Researcher: How does a nanobody grip an exposed helix that mixes charged, polar and greasy side chains? Each polar group it covers needs a partner to replace water. The target is the leucine-responsive regulatory protein from Alphaproteobacteria.

Target sequence: MTRLDARDIEILKVLAEDGRITKSKLAERVGLSASPCWERLKRLEKEGLIEGYRAEIALRKLGPHVTVFVAVELTDHTAATFRIFEDAVQQYPQIVACWGIGGGYDYLMQIVTPDINAYQRLVDQMLNDRIGMARYFSYVVTKPVKGPSAPPLDVILGRQ

Starting nanobody: EVQLVESGGRLVRTGGSLRLSCAASGFTFSDYVMGWFRQAPGKEREVVAAIGSSGAFSWHADFVKGRFTISRDNAKNTVYLQMNSLKPEDTAVYYCAARLGLGSASYYQYWGQGTQVTVSS

Here is the predicted structure of the unmutated complex.
Amino acid sequence: MTRLDARDIEILKVLAEDGRITKSKLAERVGLSASPCWERLKRLEKEGLIEGYRAEIALRKLGPHVTVFVAVELTDHTAATFRIFEDAVQQYPQIVACWGIGGGYDYLMQIVTPDINAYQRLVDQMLNDRIGMARYFSYVVTKPVKGPSAPPLDVILGRQ
Amino acid sequence: EVQLVESGGRLVRTGGSLRLSCAASGFTFSDYVMGWFRQAPGKEREVVAAIGSSGAFSWHADFVKGRFTISRDNAKNTVYLQMNSLKPEDTAVYYCAARLGLGSASYYQYWGQGTQVTVSS
């Protein structure tokens, strides 16, 4: 794990909440002058601790959509079947996240489509593409309660 | 520095075959989905085919299905497009592109300079 000091962590925390913060305001917030703050930021980006910057898009304002979480059981647990499924997931833009999980199912997917019929057509396509799904269970999101948030860096790093 | 360098484009006759290659450097190739795109003069760029980061699953656009095959060799950091049964409509500049397999974005982050394929009638 890359070694981080307290100022590095504060830079990460600030950027996780406000990716458009100006360099001067970032330096002020973390107690540095502009040049050292910039050097730290460049290092964090170069070392891959900051993987990118993206806008957070309010889908609810753009039109109807559904979010479905899908628990997947594969047809078998061979290395070839894992590779096929994981590669295939990369090819469907409607799958916005996918995790390998333990405990009973092999994967959990997060899928976003315009409506439930589009979701069903996507599932049919995946089955026809034979990506290795033996069983799947759909959990339709009925109400968003809390969105994805900045990583809880103080908790993860044992601070506080 | 990330580089994607396409090669193999040339003039071929209708019904002919051609293999494009794209050599990648400057990133961990096996973490990336690779794709082939094409753009004819006056037209929008369109996706031709894509292949998952391990090479175990690939997708082809309907207009090339059965004729073109994408493949990759992760040991050589190279992605290929085998093009068979070429038609004049396949005339375009072909681009190699890369995006992270684990990334949330569906847009391709890195692009090559392109290689010209011309199919004569």

Modeller: All structures and binding effects here come from prediction, not experiment. Numbering is sequential along each chain rather than by an antibody scheme.

The binder's CDR2 loop, from S53 to F57, makes backbone hydrogen bonds to the target's D87. Binder residues V33, S53 and R99 meet the target's Q90, A56 rests against the target's R83 and I84, and S104 hydrogen-bonds to the target's R54. Each mutant is compared with the baseline, the best design so far.

Researcher: In the binder, G52 of CDR2 grazes the target's D87, Q90 and Q91, while R99 of CDR3 hydrogen-bonds to the Q90 backbone. What do G52K and R99L together do to affinity?

Modeller: They sharply reduce predicted affinity. No reliable binding pose emerges. Lysine may crowd the helix, and leucine's side chain cannot hydrogen-bond, but this mutant does not separate the effects.

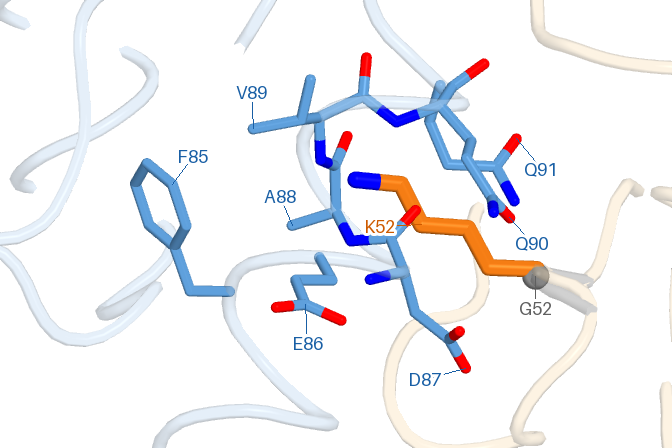
G52K laid onto the baseline pose beside target residues F85 to Q91, with the old side chain gray, the new one orange and the target's residues blue. The close-ups each come from a single predicted structure, whose polar contacts are dashed; the text follows the consensus of the predictions, so the two can differ.

Researcher: Binder S53 hydrogen-bonds to the target's D87 and Q90. In what direction, if any, does S53T move binding when paired with G52H next door?

Modeller: Steeply downward, in the prediction. The complex is too uncertain to read. A ring at 52 or an extra methyl at 53 could distort the loop around D87.

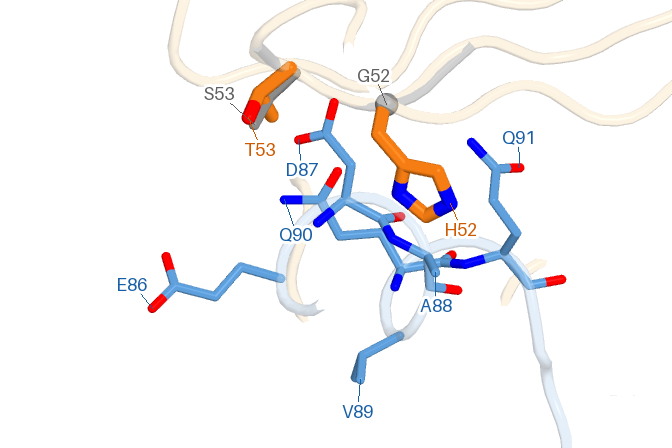
G52H and S53T laid onto the baseline pose near target D87, Q90 and Q91.

Researcher: Binder A50, in CDR2, brushes the target's Q91. Is A50Y with R99T, which replaces the arginine bonded to target Q90, likely to gain or lose affinity?

Modeller: It is predicted to lose a great deal, with no dependable pose. Threonine is probably too short to reach the target's backbone, and tyrosine may be too bulky.

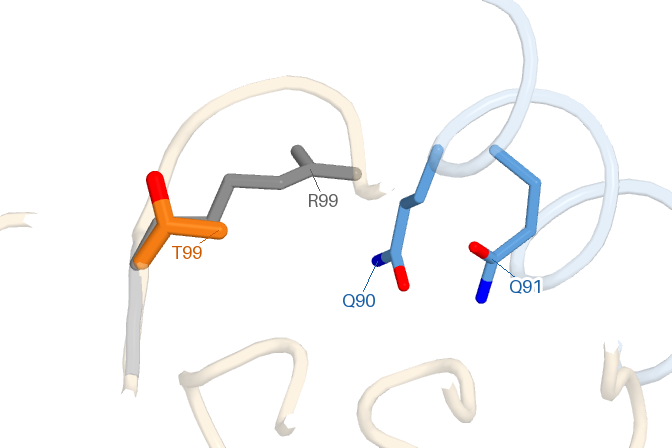
R99T laid onto the baseline pose beside target Q90 and Q91.

Researcher: How does R99L alone, at that same backbone contact, affect recognition of the target?

Modeller: Predicted recognition suffers badly, and the binder cannot be placed with confidence. This mutation is enough by itself, which suggests that arginine's long reach and hydrogen bond help anchor CDR3.

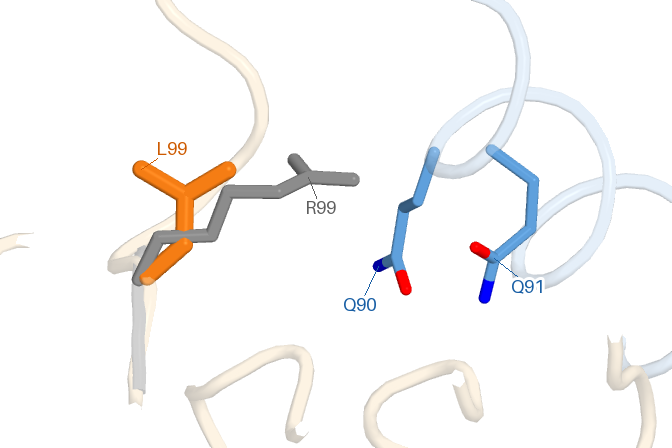
R99L laid onto the baseline pose beside target Q90 and Q91.

Researcher: Binder S106, in CDR3, has no consistent target contact. Is S106N likely to hurt the interaction?

Modeller: No, it is predicted to help, and this mutant becomes the baseline. Asparagine just reaches P93 in a target loop, though so light a contact hardly explains the gain.

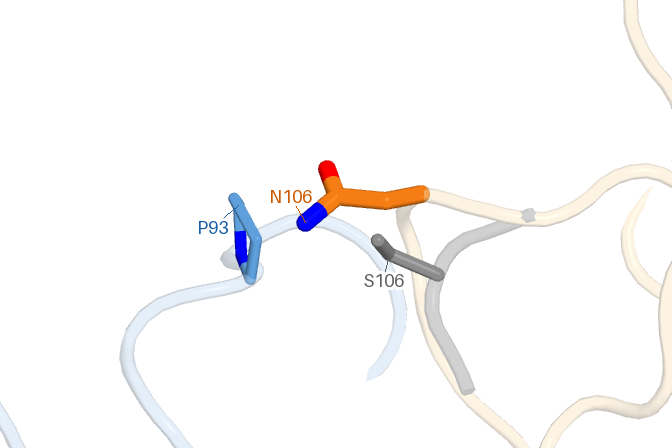
S106N beside target P93.

Researcher: What does G52Y do to affinity, changing only the glycine that skims the target's D87, Q90 and Q91?

Modeller: It greatly reduces modelled affinity and leaves no credible pose. All the mutants with a large residue here fare alike, so the loop probably lies too close to the helix to admit one.

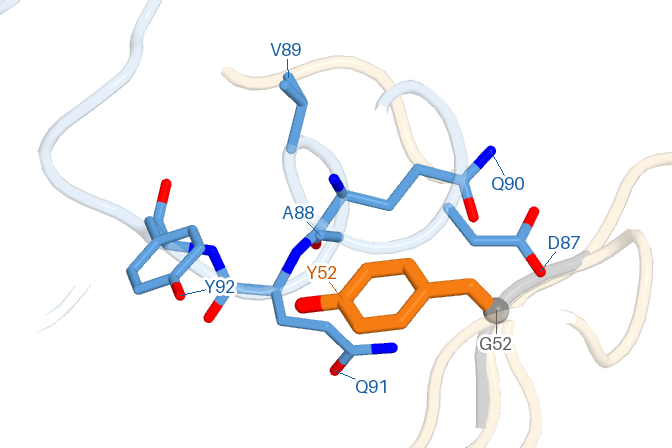
G52Y laid onto the baseline pose near target residues D87 to Y92.

Researcher: Binder A50 lightly touches target Q91, as G101 in CDR3 does target Q90. Which way do A50Q and G101A move binding?

Modeller: Upward, by prediction, and both join S106N in the baseline. Q50 lies against Q91 and hydrogen-bonds to it, A101 rests on Q90, and binder F57 gains a backbone hydrogen bond to Q91. Both mutations plausibly fill gaps around the target's glutamines, so neither takes sole credit.

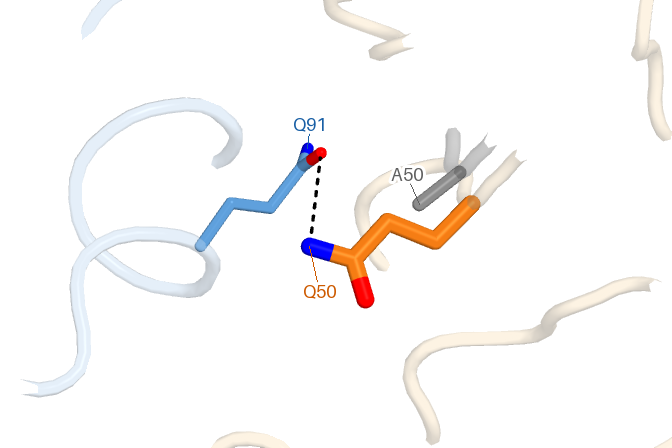
A50Q beside target Q91.

Researcher: Binder F57 sits against the target's D87, A88, D129 and I131, with backbone bonds to D87 and Q91. Does F57Y gain or lose affinity?

Modeller: Likely neither: predicted affinity holds, and the baseline keeps phenylalanine. Tyrosine preserves the backbone bonds and trades contact with D129 for target I84, while binder Q50 loses its hydrogen bond to Q91. Either ring seems able to cover this patch.

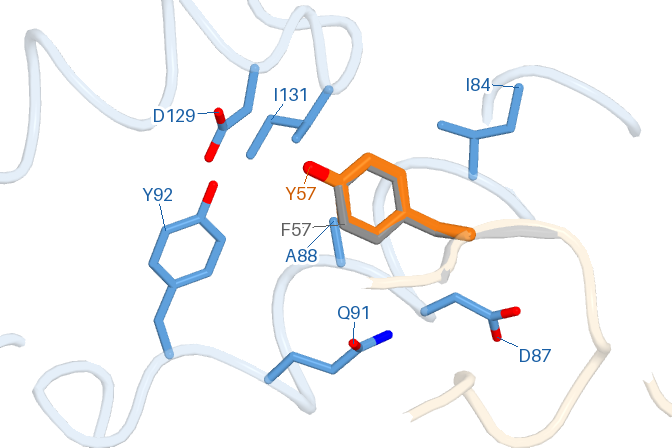
F57Y among target I84, D87, A88, Q91, D129 and I131.

Researcher: Binder Q50 presses on target Q91 and hydrogen-bonds to it, and S58 in CDR2 grazes it. How do Q50H and S58Q affect recognition?

Modeller: Computed recognition suffers greatly. Yet histidine keeps both interactions, and Q58 still grazes Q91, so the contacts do not explain the loss.

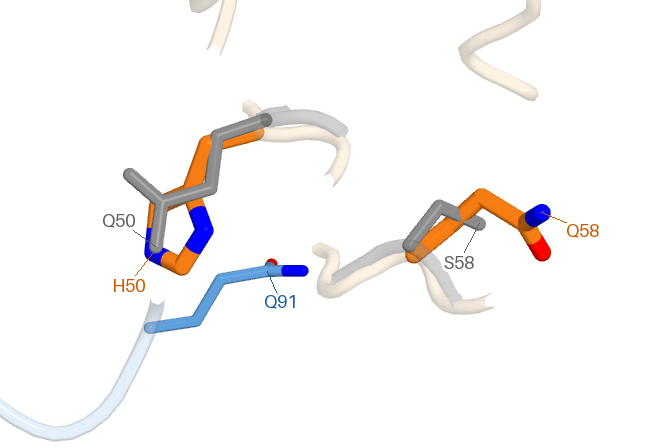
Q50H and S58Q around target Q91.

Researcher: The backbone of binder G55 bonds to target D87, and F57 covers the patch around target A88 and I131. Is G55K with F57L likely to hurt?

Modeller: Yes, severe harm is predicted, with no trustworthy pose. Glycine may allow a turn that lysine strains, and leucine offers less surface than a ring. Either could be responsible.

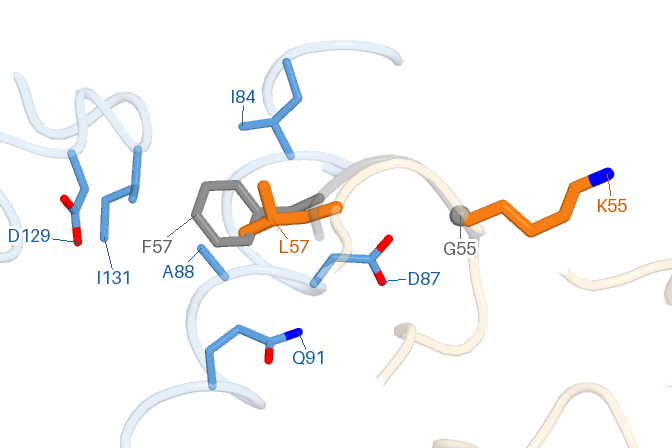
G55K and F57L near target I84, D87, A88 and I131.

Researcher: Binder V33, in CDR1, leans on target Q90. What does V33I do to affinity alongside F57M at that same ring position?

Modeller: The pair reduces predicted affinity substantially. I33 still meets Q90, but binder A101 no longer does. Methionine touches the target's I84, D87 and A88, losing D129, I131 and the backbone bond to Q91. Binder S104 gains contact with target R54, apparently too little to offset losses that could stem from either mutation.

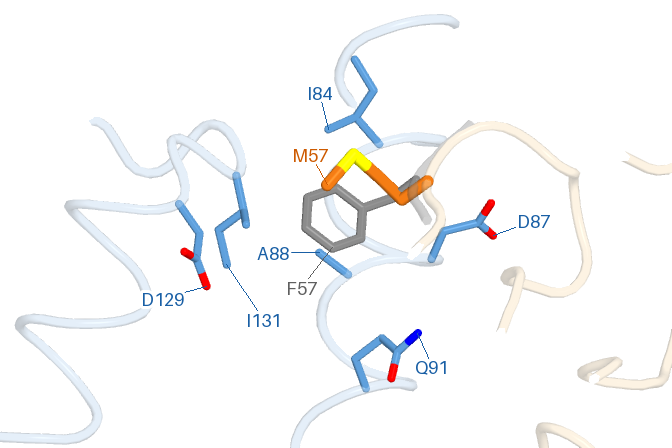
F57M with target I84, D87, A88, Q91, D129 and I131.

Researcher: Binder L100, in CDR3, makes no lasting target contact. In what direction does L100K move binding, combined with F57Y over the A88 patch?

Modeller: Upward in the prediction, and both enter the baseline. Y57 keeps the backbone bonds and covers the target's D87, A88 and I131, while K100 finds no steady partner. Since F57Y alone is neutral, the gain seems to need lysine, by itself or with tyrosine. A charged residue may suit this spot better than a greasy one, but the contacts offer no explanation.

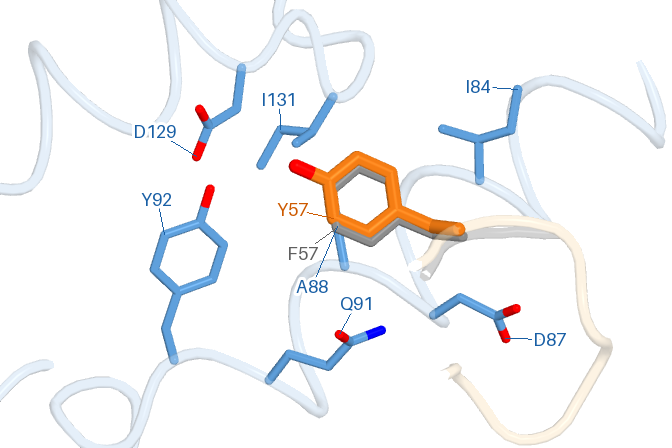
F57Y near target D87, A88, Q91 and I131.

Researcher: Binder A101 rests on target Q90. Is A101L likely to gain or lose affinity?

Modeller: It is expected to lose affinity. Leucine still contacts Q90, so no missing interaction accounts for that. Perhaps a methyl group already fills the space beside this polar residue.

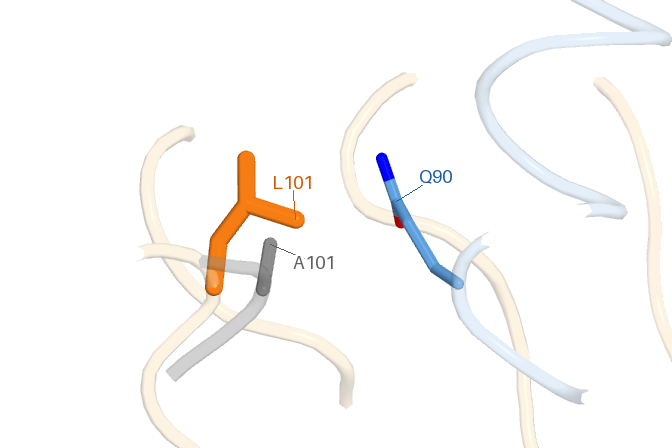
A101L beside target Q90.

Researcher: Binder S53 bonds to target D87 and Q90, and Y57 lies over target A88 and I131. How does recognition respond to S53F with Y57F?

Modeller: Modelled recognition suffers heavily, and no convincing pose remains. The two rings at 57 perform alike in the earlier comparison, so suspicion falls on S53F, which swaps a small hydroxyl for bulk, although it is not isolated here.

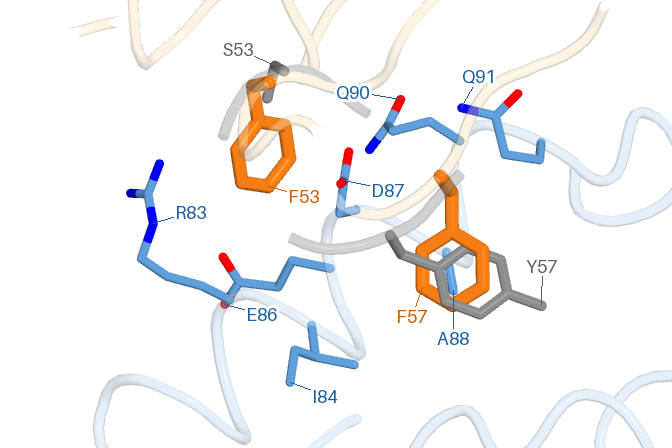
S53F and Y57F near target I84, D87, A88, Q90 and Q91.

Researcher: Binder W59, in CDR2, only brushes target Q91, while A101 meets target Q90. Would W59T with A101Q hurt the interaction?

Modeller: Yes, badly, according to the prediction. T59 gains a hydrogen bond to Q91, both it and Y57 settle against that residue, and Q101 still meets Q90. However, binder S53 loses its bonds to Q90, and Q50 its packing against Q91. The new contacts may come at the cost of a better arrangement.

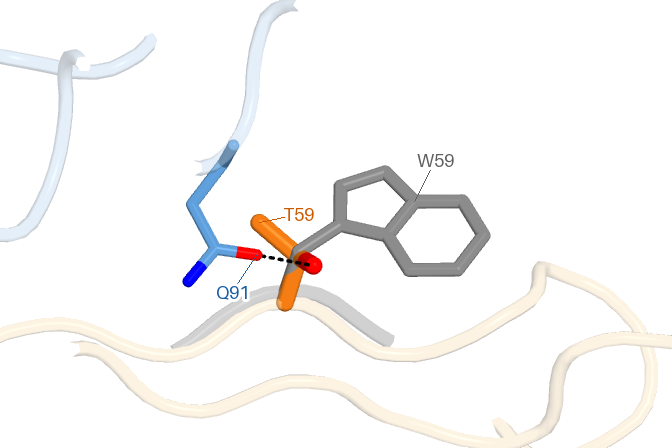
W59T beside target Q91.

Researcher: In the binder's CDR3, A105 sits against target P93 and N106 skims it. What do A105S and N106D do to affinity?

Modeller: They reduce computed affinity. S105 has no stable contact, while D106 still skims P93 and binder S104 gains a hydrogen bond to target R54. Proline's nonpolar ring probably prefers alanine's methyl, though the added negative charge may also matter.

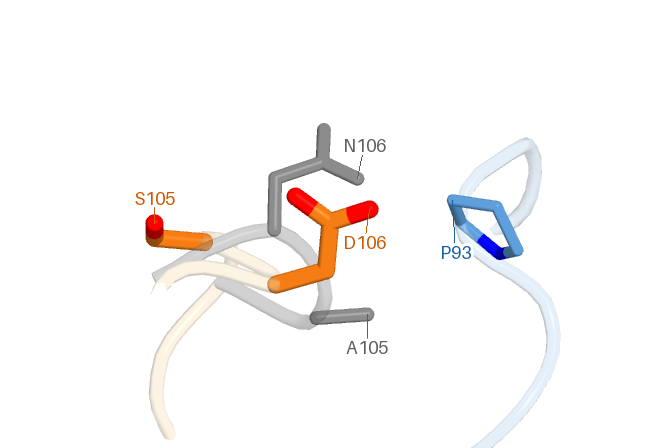
A105S and N106D beside target P93, with the old binder laid onto the new pose.

Researcher: Which way does S53E move binding, given that serine's hydrogen bonds to target D87 and Q90?

Modeller: Downward, as modelled. Glutamate keeps the backbone bond to D87 but loses those to Q90, and its negative charge near D87 probably brings repulsion. Elsewhere in the binder, Q50 bonds to the Q90 backbone, R99 bonds to Q90 and Y57 meets Q91, while Q50 and A101 lose their packing.

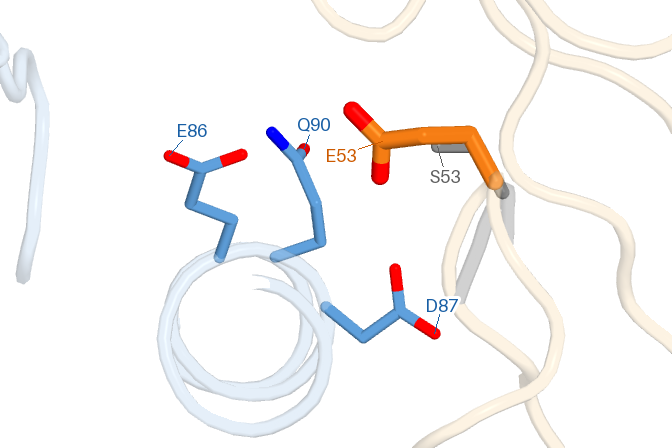
S53E near target E86, D87 and Q90.

Researcher: Binder G55 and Y57 both offer backbone bonds to target D87, and the ring also covers target A88 and I131. Does G55D with Y57D gain or lose affinity?

Modeller: A large loss is predicted, with no reliable placement of the binder. Extra carboxylates would probably repel D87, and losing the flexible glycine or the ring could add to the cost.

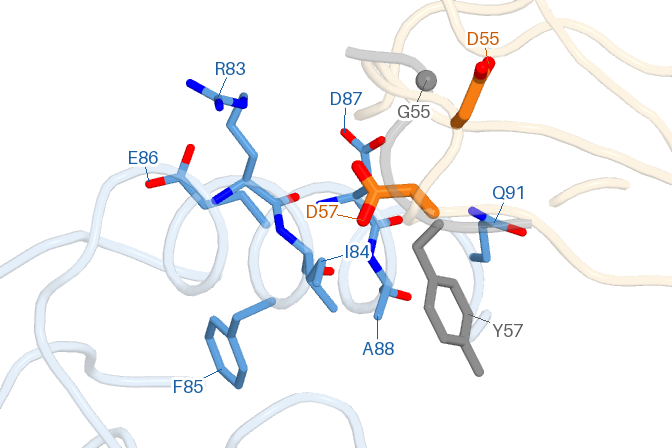
G55D and Y57D laid onto the baseline pose near target residues R83 to A88 and Q91.

Researcher: Which design ranks highest overall?

Modeller: The one carrying A50Q, F57Y, L100K, G101A and S106N. It is predicted to bind far better than the start, and its interface is modelled with confidence.

Final sequence: EVQLVESGGRLVRTGGSLRLSCAASGFTFSDYVMGWFRQAPGKEREVVAQIGSSGAYSWHADFVKGRFTISRDNAKNTVYLQMNSLKPEDTAVYYCAARKALGSANYYQYWGQGTQVTVSS

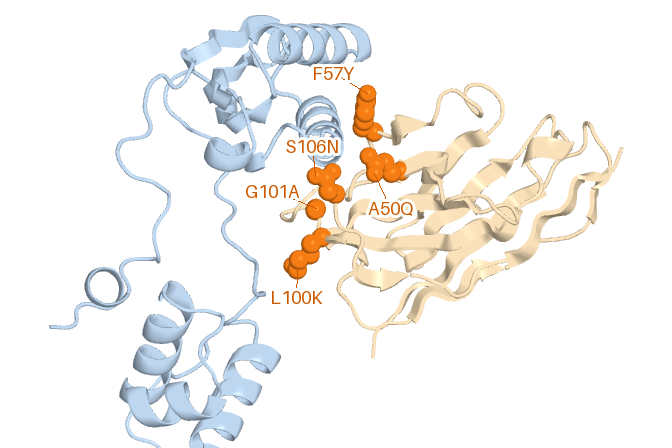
The whole final complex, with the target pale blue, the binder pale orange and the side chains that differ from the start as orange spheres.

Researcher: What does this target want from a binder?

Modeller: The predictions favor a compact CDR2 whose backbone, from 53 to 57, gathers around the target's D87, helped by the hydroxyl of binder S54. They favor keeping glycine at binder positions 52 and 55, serine at 53 to bond with target Q90, and an aromatic ring at 57 over target A88 and I131. The evidence for glycine at 55 and against non-aromatic residues at 57 comes only from paired mutations.

Around that core, they favor binder R99 reaching the target's Q90 backbone, small nonpolar V33 and A101 against Q90, glutamine at 50 against target Q91, and alanine at 105 on target P93. Binder K100 and N106 belong to the preferred combination despite little or no direct contact.

They argue against bulk at binder positions 52, 53 and 101, acidic side chains near target D87, and giving up the arginine at 99. An added hydrogen bond does not ensure better predicted binding when existing contacts with the target's Q90 and Q91 are lost along the way.